A proline, set between an aspartate and a leucine in a surface loop, marks this binding site on a GFA family protein from Alphaproteobacteria. Several arginines surround the loop, and the starting design, a helical minibinder of 89 residues, was modelled against it. No experiment was done: the structures were computed, and every change in binding reflects how a model judged the interface.

Target sequence: MERTAICCCGSLRVKVRGEPLRVVVCHCFQCQRRTGSVFSDNANFQRAQMIAVEGETKTFTRATERGGRMTFHFCPRCGSSVYWDFSLDPLTVGIAVGAFADPGFAKPVRSLFGVSRHHWVPDVEGAEAYLADQHGPRE

Starting binder sequence: LKKFTPDMTLDEFLEVFREHMRFILVDKAGFTEEEFDNWFDEFETAMRNNDGKMFKSYFEDFGADQLNESFKIDAEAADEPGAFDFLRQ

Co-folded model of the target and the binder:
Amino acid sequence: MERTAICCCGSLRVKVRGEPLRVVVCHCFQCQRRTGSVFSDNANFQRAQMIAVEGETKTFTRATERGGRMTFHFCPRCGSSVYWDFSLDPLTVGIAVGAFADPGFAKPVRSLFGVSRHHWVPDVEGAEAYLADQHGPRE
Amino acid sequence: LKKFTPDMTLDEFLEVFREHMRFILVDKAGFTEEEFDNWFDEFETAMRNNDGKMFKSYFEDFGADQLNESFKIDAEAADEPGAFDFLRQ
């Protein structure tokens, strides 16, 4: 099964094959700033599942607190951040779930950075919730 | 290349991971030895942090079977231009 993640203006398109390895919500402030929303909804795929990237991208690279570097690919026309890489997890790619525009997309199984979750946002039912990243304590 | 196994120590994991990534990055993707060493130093430092807690979480998330499959697939894709440029420093 093939799906396409698309930026707001349609010019950046990322095609994947198959199901994501997992879907993860992140409440950290960096994800809030990047999305302009109160959390991010992220689909992790094996890199080889990403079978096409069409359109121009620009990148933004930042270090993380735990080490390593995140590289975000965004559309230079509309600004949508569609997919990203992580230097400490070189075999996966992250894709914005919202860019698939599919309300039937798989639900999150993990929720990160509960310490910065907005108080009105409910927990994801059945997801493993963490106070910070997945290497730290559970809620 | 050696395979990942379920009961690897951190040192064993790093040795096998290094060999697979060196094949992908240097032999296939055209990284220089310096570019590869810079990235692997970053990766190794992270995996050893906090008495190997990040390693244990990473290995728990992937598992040996998935790592072996991922490296098999990604080695086939490594010839694509720029595929691993995000690892360059």
């Amino acid at each position: 099964m093939e799906r396409t993640a698309i930026c707001c203006c349609g010019s950046l398109r990322v095609k994947v094959r198959g199901e994501p390895l997992r879907v993860v919500v992140c409440h950290c402030f960096q994800c809030q700033r990047r999305t302009g929303s109160v959390f991010s909804d992220n689909a992790n795929f094996q890199r080889a599942q990403m079978i096409a990237v069409e359109g121009e991208t620009k990148t933004f690279t930042r270090a993380t607190e735990r080490g390593g570097r995140m590289t975000f690919h965004f559309c230079p026309r509309c600004g949508s951040s569609v997919y990203w890489d992580f230097s400490l997890d070189p075999l996966t790619v992250g894709i914005a779930v919202g860019a698939f525009a599919d309300p039937g997309f798989a639900k999150p199984v993990r929720s990160l950075f509960g310490v910065s979750r907005h108080h009105w946002v409910p927990d994801v039912e059945g997801a493993e919730a963490y106070l910070a990243d997945q290497h730290g304590p559970r809620e | 290349l050696k395979k990942f196994t379920p009961d690897m120590t951190l040192d064993e994991f790093l040795e096998v991971f290094r060999e697979h990534m060196r094949f992908i990055l240097v032999d296939k993707a055209g990284f220089t030895e310096e570019e590869f060493d810079n990235w692997f130093d970053e990766f190794e430092t992270a995996m050893r942090n906090n008495d190997g807690k990040m390693f244990k979480s990473y290995f728990e998330d992937f598992g040996a079977d998935q790592l072996n499959e991922s490296f098999k697939i990604d080695a086939e894709a490594a010839d694509e231009p720029g595929a691993f440029d995000f690892l360059r420093q």

Every mutation was made in the binder, on the best design so far, called the incumbent. Residues belong to the binder unless assigned to the target.

## Step 1: E42K/A46G/Q66L

E42K/A46G/Q66L was predicted to destabilize the complex severely. Glu42, on helix 2, had formed a salt bridge with target Arg69 and a hydrogen bond with target Ser87; lysine made neither. Gly46 lost alanine's contact with target Leu88, while Leu66 met target Gln46. Reversing the charge beside an arginine was a likely cost.

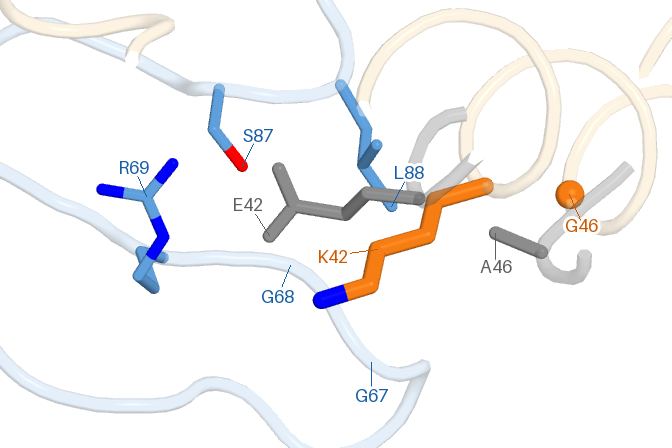
E42K and A46G near target Arg69, Ser87 and Leu88, with old side chains gray, new ones orange and target residues blue. Dashes in these pictures mark polar contacts in a single prediction; the description keeps to bonds found in a majority of the models.

## Step 2: F43M/S57R/Y58H

The calculation strongly disfavored F43M/S57R/Y58H. Met43 still touched target Leu88, but on helix 3, His58 lost tyrosine's hydrogen bond to target Asp89. Arg57 traded a hydrogen bond with target His135 for one with target Tyr130 and brought positive charge close to target Arg110, where repulsion probably added to the damage.

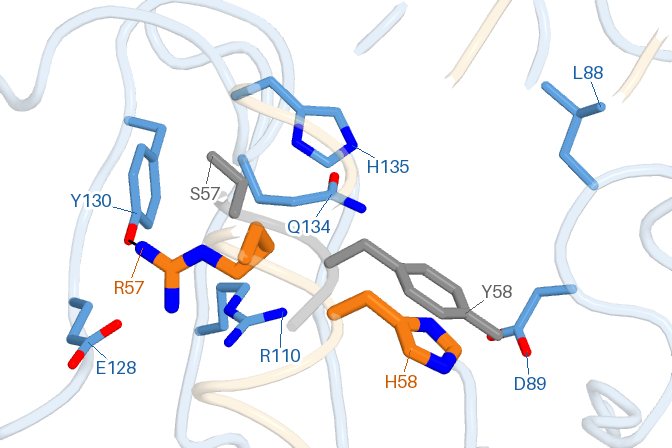
S57R and Y58H near target Asp89, Arg110, Tyr130 and His135.

## Step 3: F17M/A83F/L87Y

F17M/A83F/L87Y was expected to hurt badly. On helix 1, Met17 gave up phenylalanine's contact with target Pro90. On helix 5, Phe83 reached target Ala48, while Tyr87 shifted to target Arg47 and Leu91, leaving Pro90 and losing a backbone hydrogen bond to target Arg69. Aromatic rings stack well against proline, so removing Phe17 may have mattered.

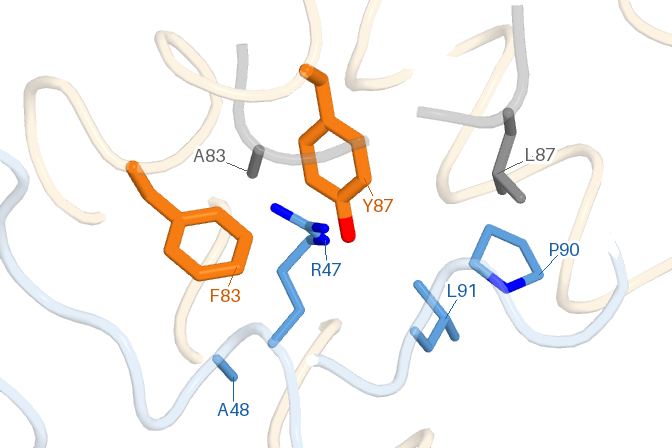
L87Y and A83F near target Arg47, Ala48, Pro90 and Leu91, with the old binder overlaid on the new pose.

## Step 4: F17V/F43N/F71L

F17V/F43N/F71L was predicted to be highly deleterious. The three phenylalanines had rested against target Pro90, Leu88 and Leu91, respectively. The model could not place the variant reliably, so its contacts were unknown, but shrinking all three plausibly removed too much hydrophobic surface.

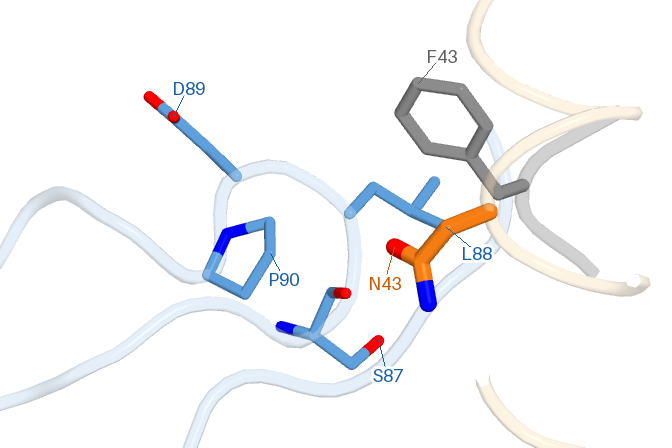
F43N beside the target loop from Ser87 to Pro90.

## Step 5: K53F/Q66K

K53F/Q66K was predicted to stabilize the complex and became the incumbent. Lys53, on helix 3, had made no lasting contact, whereas phenylalanine lay against target Arg66, Leu88 and His135. Neighboring Asn50 also gained hydrogen bonds to target Arg66. Lys66 had no stable partner, so the new ring seemed the likelier contributor, though it was not tested alone.

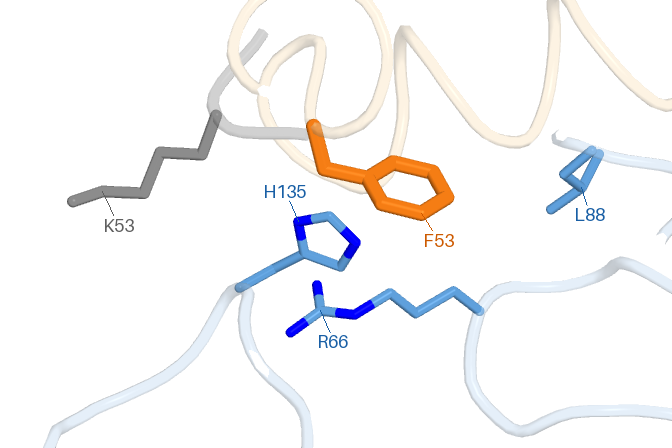
K53F near target Arg66, Leu88 and His135, with the old binder superimposed on the new pose.

## Step 6: F62Y/F86I

F62Y/F86I was predicted to be roughly neutral, and the incumbent stayed. Tyr62, on helix 3, kept its contact with target Leu21 and added hydrogen bonds to target Thr92 and the backbone of target Leu91. Ile86 retained only target Asp85 from phenylalanine's broad patch. A gain may have offset a loss, or neither mattered much.

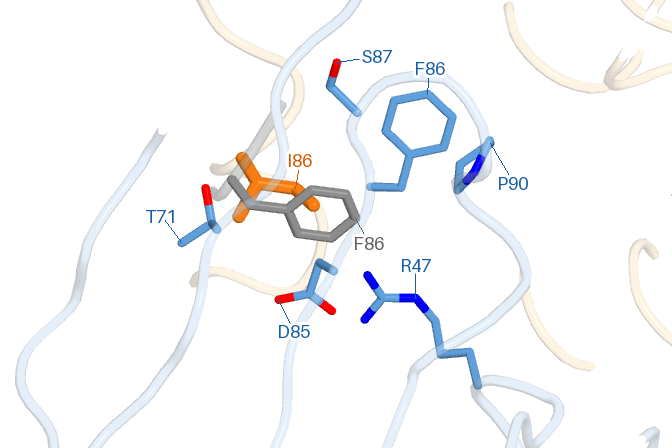
F86I near target Arg47, Asp85, Phe86 and Pro90.

## Step 7: I73E/F84N

The calculation disfavored I73E/F84N. On helix 4, Glu73 exchanged isoleucine's contact with target Ala48 for a hydrogen bond to target Gln46. Asn84 lost the ring's contacts with target Arg47 and Leu91. The new polar interaction apparently did not repay the lost nonpolar packing.

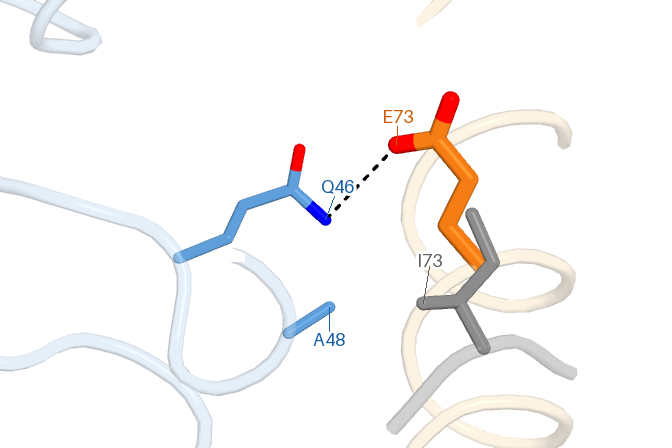
I73E beside target Gln46 and Ala48.

## Step 8: S57E/D74V/A83Y

S57E/D74V/A83Y was expected to help, and all three mutations were carried forward. Ser57 had by then only grazed target His135; glutamate formed a salt bridge with target Arg110. Val74 replaced aspartate's hydrogen bond to the backbone of target Ala48 with nonpolar contact. Tyr83 lay along target Arg47, which alanine had scarcely reached, and bonded to it through the backbone. Each suited its surroundings, but their contributions could not be separated.

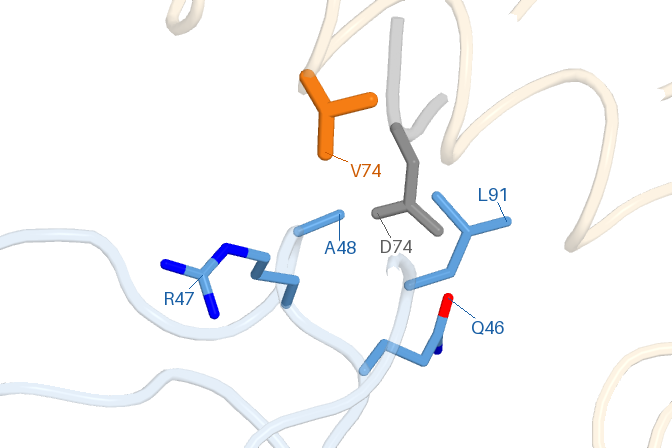
D74V near target Gln46, Arg47, Ala48 and Leu91.

## Step 9: E42Q/F43N

A large destabilization was predicted for E42Q/F43N. Glutamine resembles glutamate without the charge, and Gln42 lost both the salt bridge to target Arg69 and a hydrogen bond to the backbone of target Gly68. Asn43 hydrogen-bonded to target Ser87 but no longer reached target Pro90. Either the lost charge or the lost ring could have been responsible.

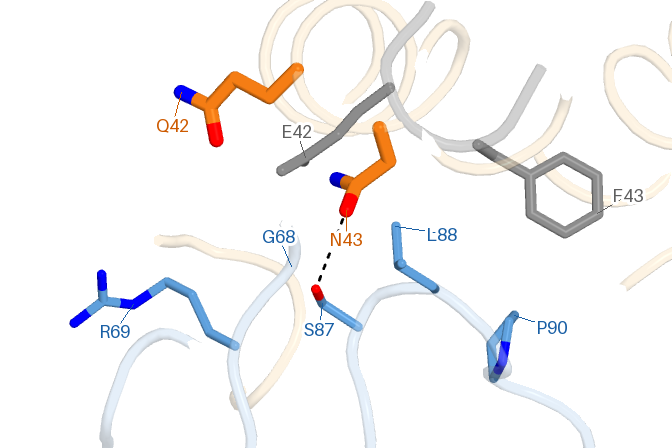
F43N and E42Q near target Arg69, Ser87, Leu88 and Pro90.

## Step 10: Y58F/F62P/V74M

Y58F/F62P/V74M was predicted to be deleterious. Phe58 kept its packing but lacked the hydroxyl that had bonded to the backbone of target Leu91. Pro62 touched only target Gln46, where phenylalanine had also covered target Leu21, Leu91 and Thr92; proline can distort a helix as well. Met74 moved from target Ala48 to target Arg47 and Leu91.

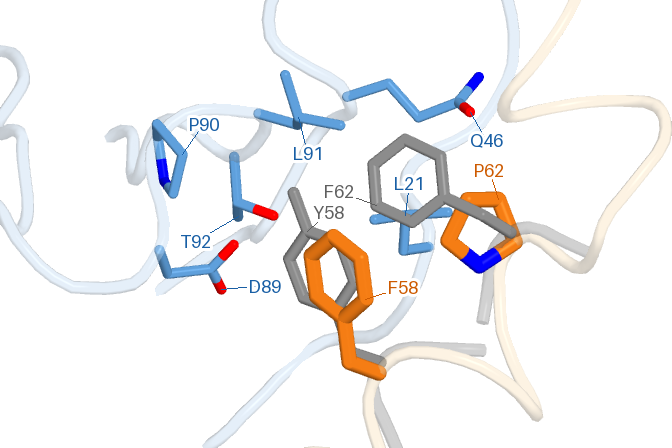
F62P and Y58F near target Leu21, Gln46, Asp89 and Leu91.

## Step 11: E42T/F43Y/M54K

E42T/F43Y/M54K was expected to hurt. Thr42 could not keep the salt bridge with target Arg69, and Tyr43 held target Leu88 but lost target Pro90. Lys54 left target His135 and paired with target Asp89, while Tyr58 lost its hold on target Leu91. The new ion pair evidently did not compensate.

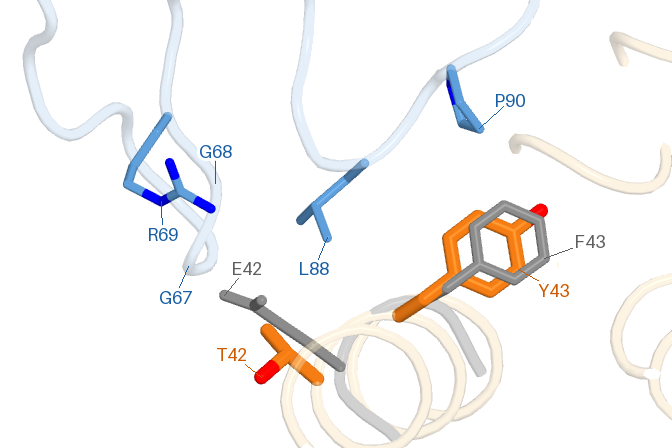
E42T and F43Y near target Arg69, Leu88 and Pro90.

## Step 12: F43I/I73E

F43I/I73E was disfavored by the calculation. Ile43 reached target Leu88 but not target Pro90, and Glu73 set a charged side chain against target Ala48. Isoleucine is hydrophobic too, so the result hinted that the ring's shape mattered at position 43, although the glutamate could equally have been the cause.

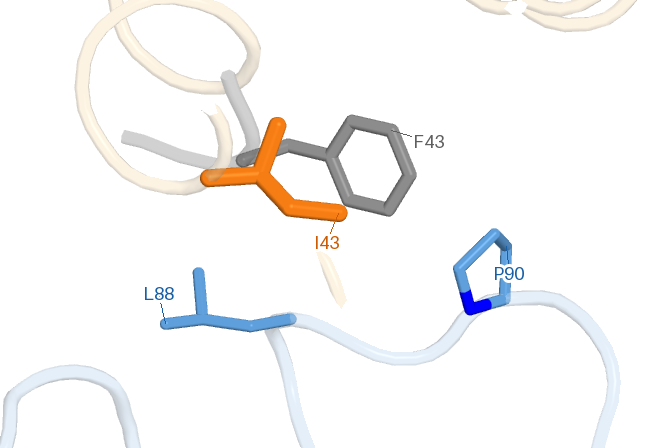
F43I beside target Leu88 and Pro90.

## Step 13: F62Y/K66L/L87V

Little change was predicted for F62Y/K66L/L87V, which was not retained. Tyr62 again hydrogen-bonded to target Leu91 and Thr92, but Tyr58 lost its own bond to that leucine, suggesting an exchange with no net gain. Leu66 settled against target Gln46. Val87 lost contact with target Ser87 and Pro90 yet preserved the backbone bond to target Arg69.

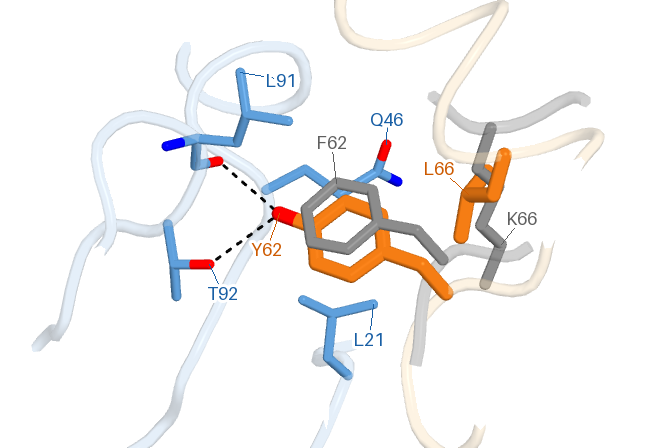
F62Y and K66L near target Leu21, Gln46, Leu91 and Thr92.

## Step 14: F53V/I73N/Y83Q

F53V/I73N/Y83Q was predicted to be about neutral, leaving the incumbent in place. Val53 lost the ring's contacts, by then with target Gln134 and His135, and Gln83 only brushed target Arg47. Asn73 stayed against target Ala48. New contacts from Glu42, Ala46 and Met54 may have compensated, but the result cautioned against crediting Phe53 or Tyr83 alone for the earlier gains.

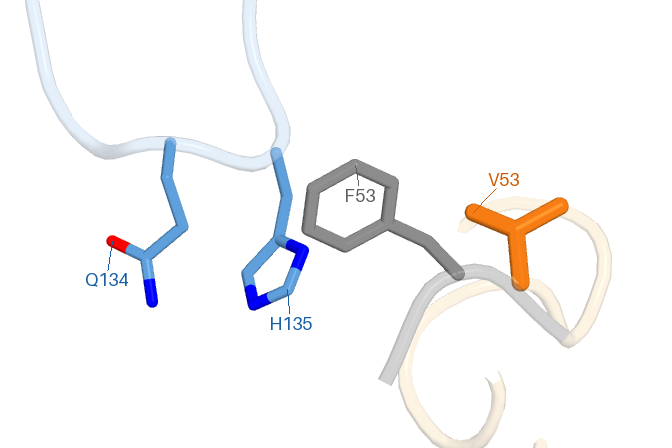
F53V beside target Gln134 and His135.

## Step 15: E42D/L87V

The calculation was essentially indifferent to E42D/L87V, and the incumbent stood. Val87 again kept its backbone bond to target Arg69. The shorter Asp42 touched target Leu88 but formed no salt bridge. This suggested that negative charge near the target's arginines mattered more than one exact pairing.

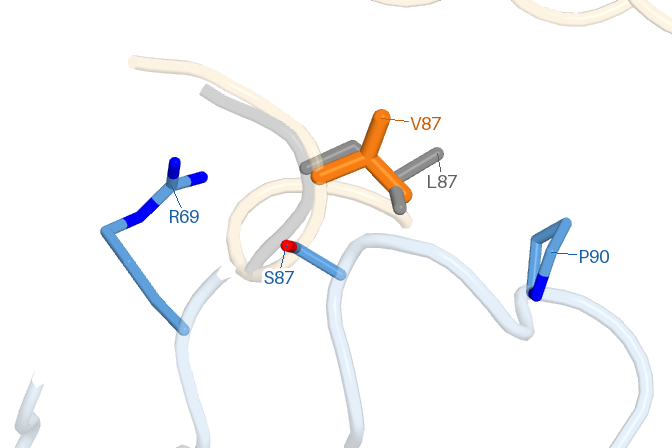
L87V near target Arg69, Ser87 and Pro90.

## Step 16: A46G/E57D/L87F

A46G/E57D/L87F was predicted to destabilize the complex greatly. Asp57 switched from target Arg110 to target Arg22 and came close to the like charge of target Asp89. Phe87 touched target Pro90 but, like tyrosine earlier, lost the backbone bond to target Arg69. Gly46 changed little locally, though glycine may have loosened helix 2, where Trp39 and Glu42 both lost hydrogen bonds.

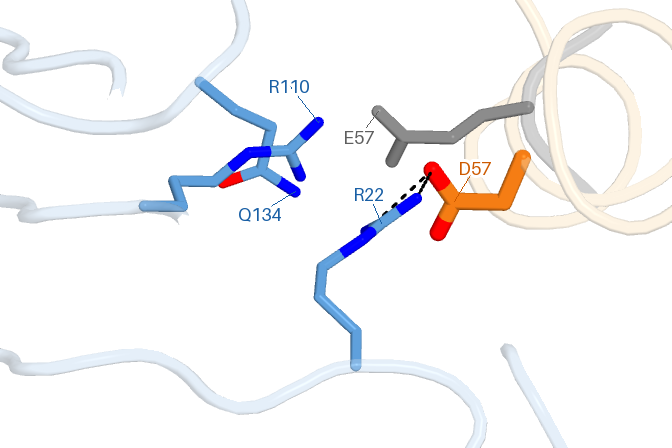
E57D near target Arg22, Arg110 and Gln134.

## Step 17: E42W/E57Q/Y58W

The calculation went against E42W/E57Q/Y58W. Trp42 spread over target Gly67, Gly68, Arg69 and Ser87, while Gln57 hydrogen-bonded to target Gln134. Trp58 bonded to target Asp89 instead of the target Leu91 backbone. Both glutamates' salt bridges disappeared, and the broader contacts apparently could not replace the two charges.

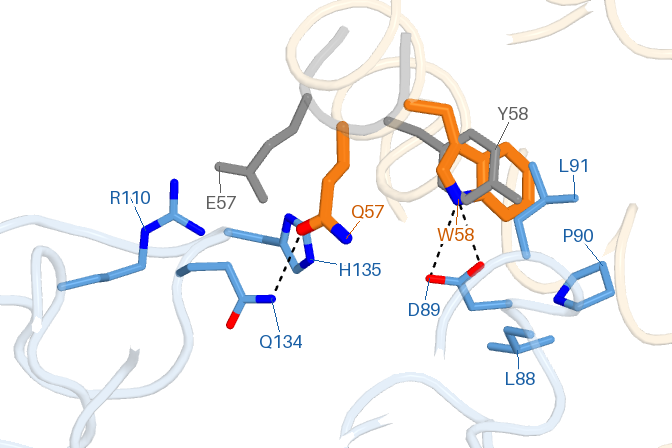
Y58W and E57Q near target Asp89, Leu91, Arg110 and Gln134.

## Step 18: N50A/F53G/F62V

N50A/F53G/F62V was expected to hurt. Loop residue Asn50 had only skimmed target His135, so alanine gave up little. Gly53 lost most of the ring's contacts, and Val62 fell short of target Leu91 and Thr92. Because valine had been tolerated at position 53, the smaller side chain at 62 or glycine's flexibility in helix 3 was the likelier cost.

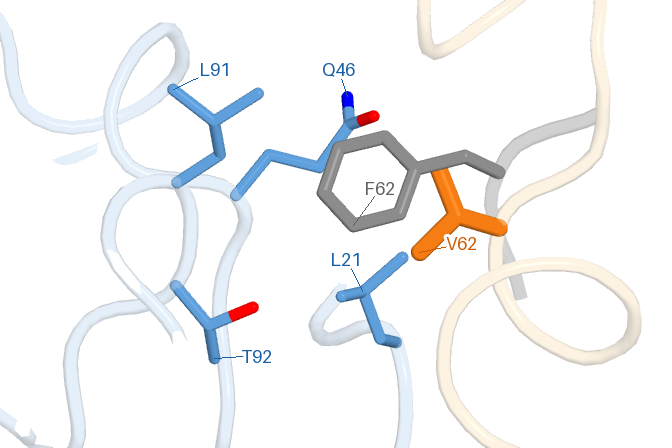
F62V near target Leu21, Gln46, Leu91 and Thr92.

## Step 19: D61N/F71L

D61N/F71L was predicted to be nearly neutral and was not adopted. Asn61 replaced the salt bridge to target Arg22 with a hydrogen bond, and Leu71 preserved the contact with target Leu91. This tolerance pointed to positions 17 and 43 as the likelier sources of trouble in step 4.

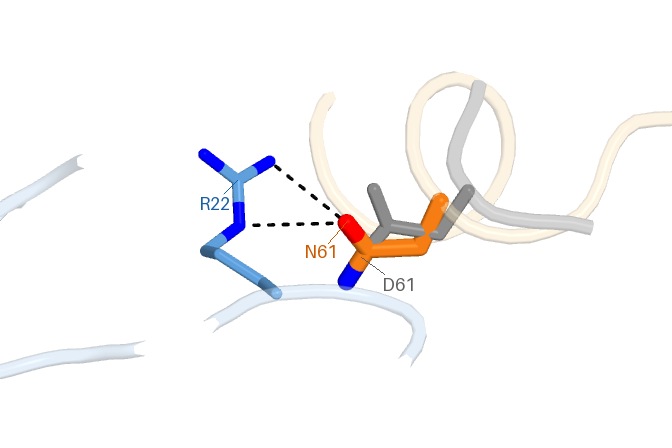
D61N beside target Arg22.

## The final design

The best design was the one from step 8, carrying K53F/S57E/Q66K/D74V/A83Y. The calculation favored it over the start and modelled its interface with confidence.

Final binder sequence: LKKFTPDMTLDEFLEVFREHMRFILVDKAGFTEEEFDNWFDEFETAMRNNDGFMFKEYFEDFGADKLNESFKIVAEAADEPGYFDFLRQ

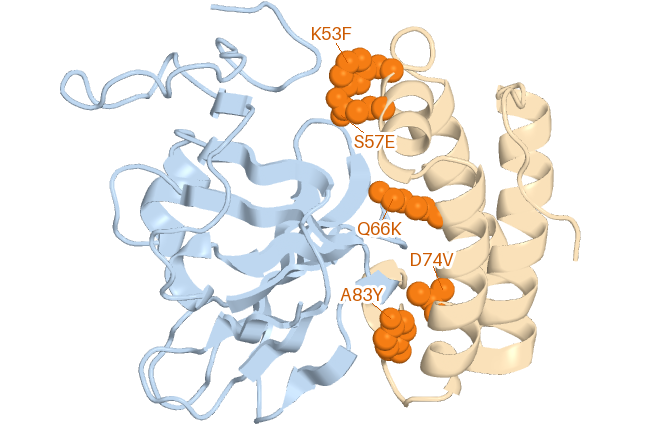
The final complex, with the target pale blue, the binder pale orange and the mutated side chains as orange spheres.

## What the target wants

With mutations always tested in groups, these preferences remained inferences. The predictions favored aromatic side chains around the target loop from Leu88 to Leu91: Phe17, Phe43, Tyr58, and phenylalanine or tyrosine at 62. Every variant that replaced one of the first three fared worse. Met21 and Trp39 also contacted target Pro90 but were never varied.

Around that core, the calculation favored acidic residues facing the target's arginines: glutamate or aspartate at 42 near target Arg69, and glutamate at 57 for target Arg110. Leucine or valine at 87 preserved the backbone bond to target Arg69, while positions 53, 61, 66, 71, 83 and 86 accepted some substitution.

The predictions argued against losing the negative charge at 42 or 57, shortening Glu57, shrinking the core aromatics, placing glutamate at 73 or a ring at 87, and putting glycine or proline into the interface helices.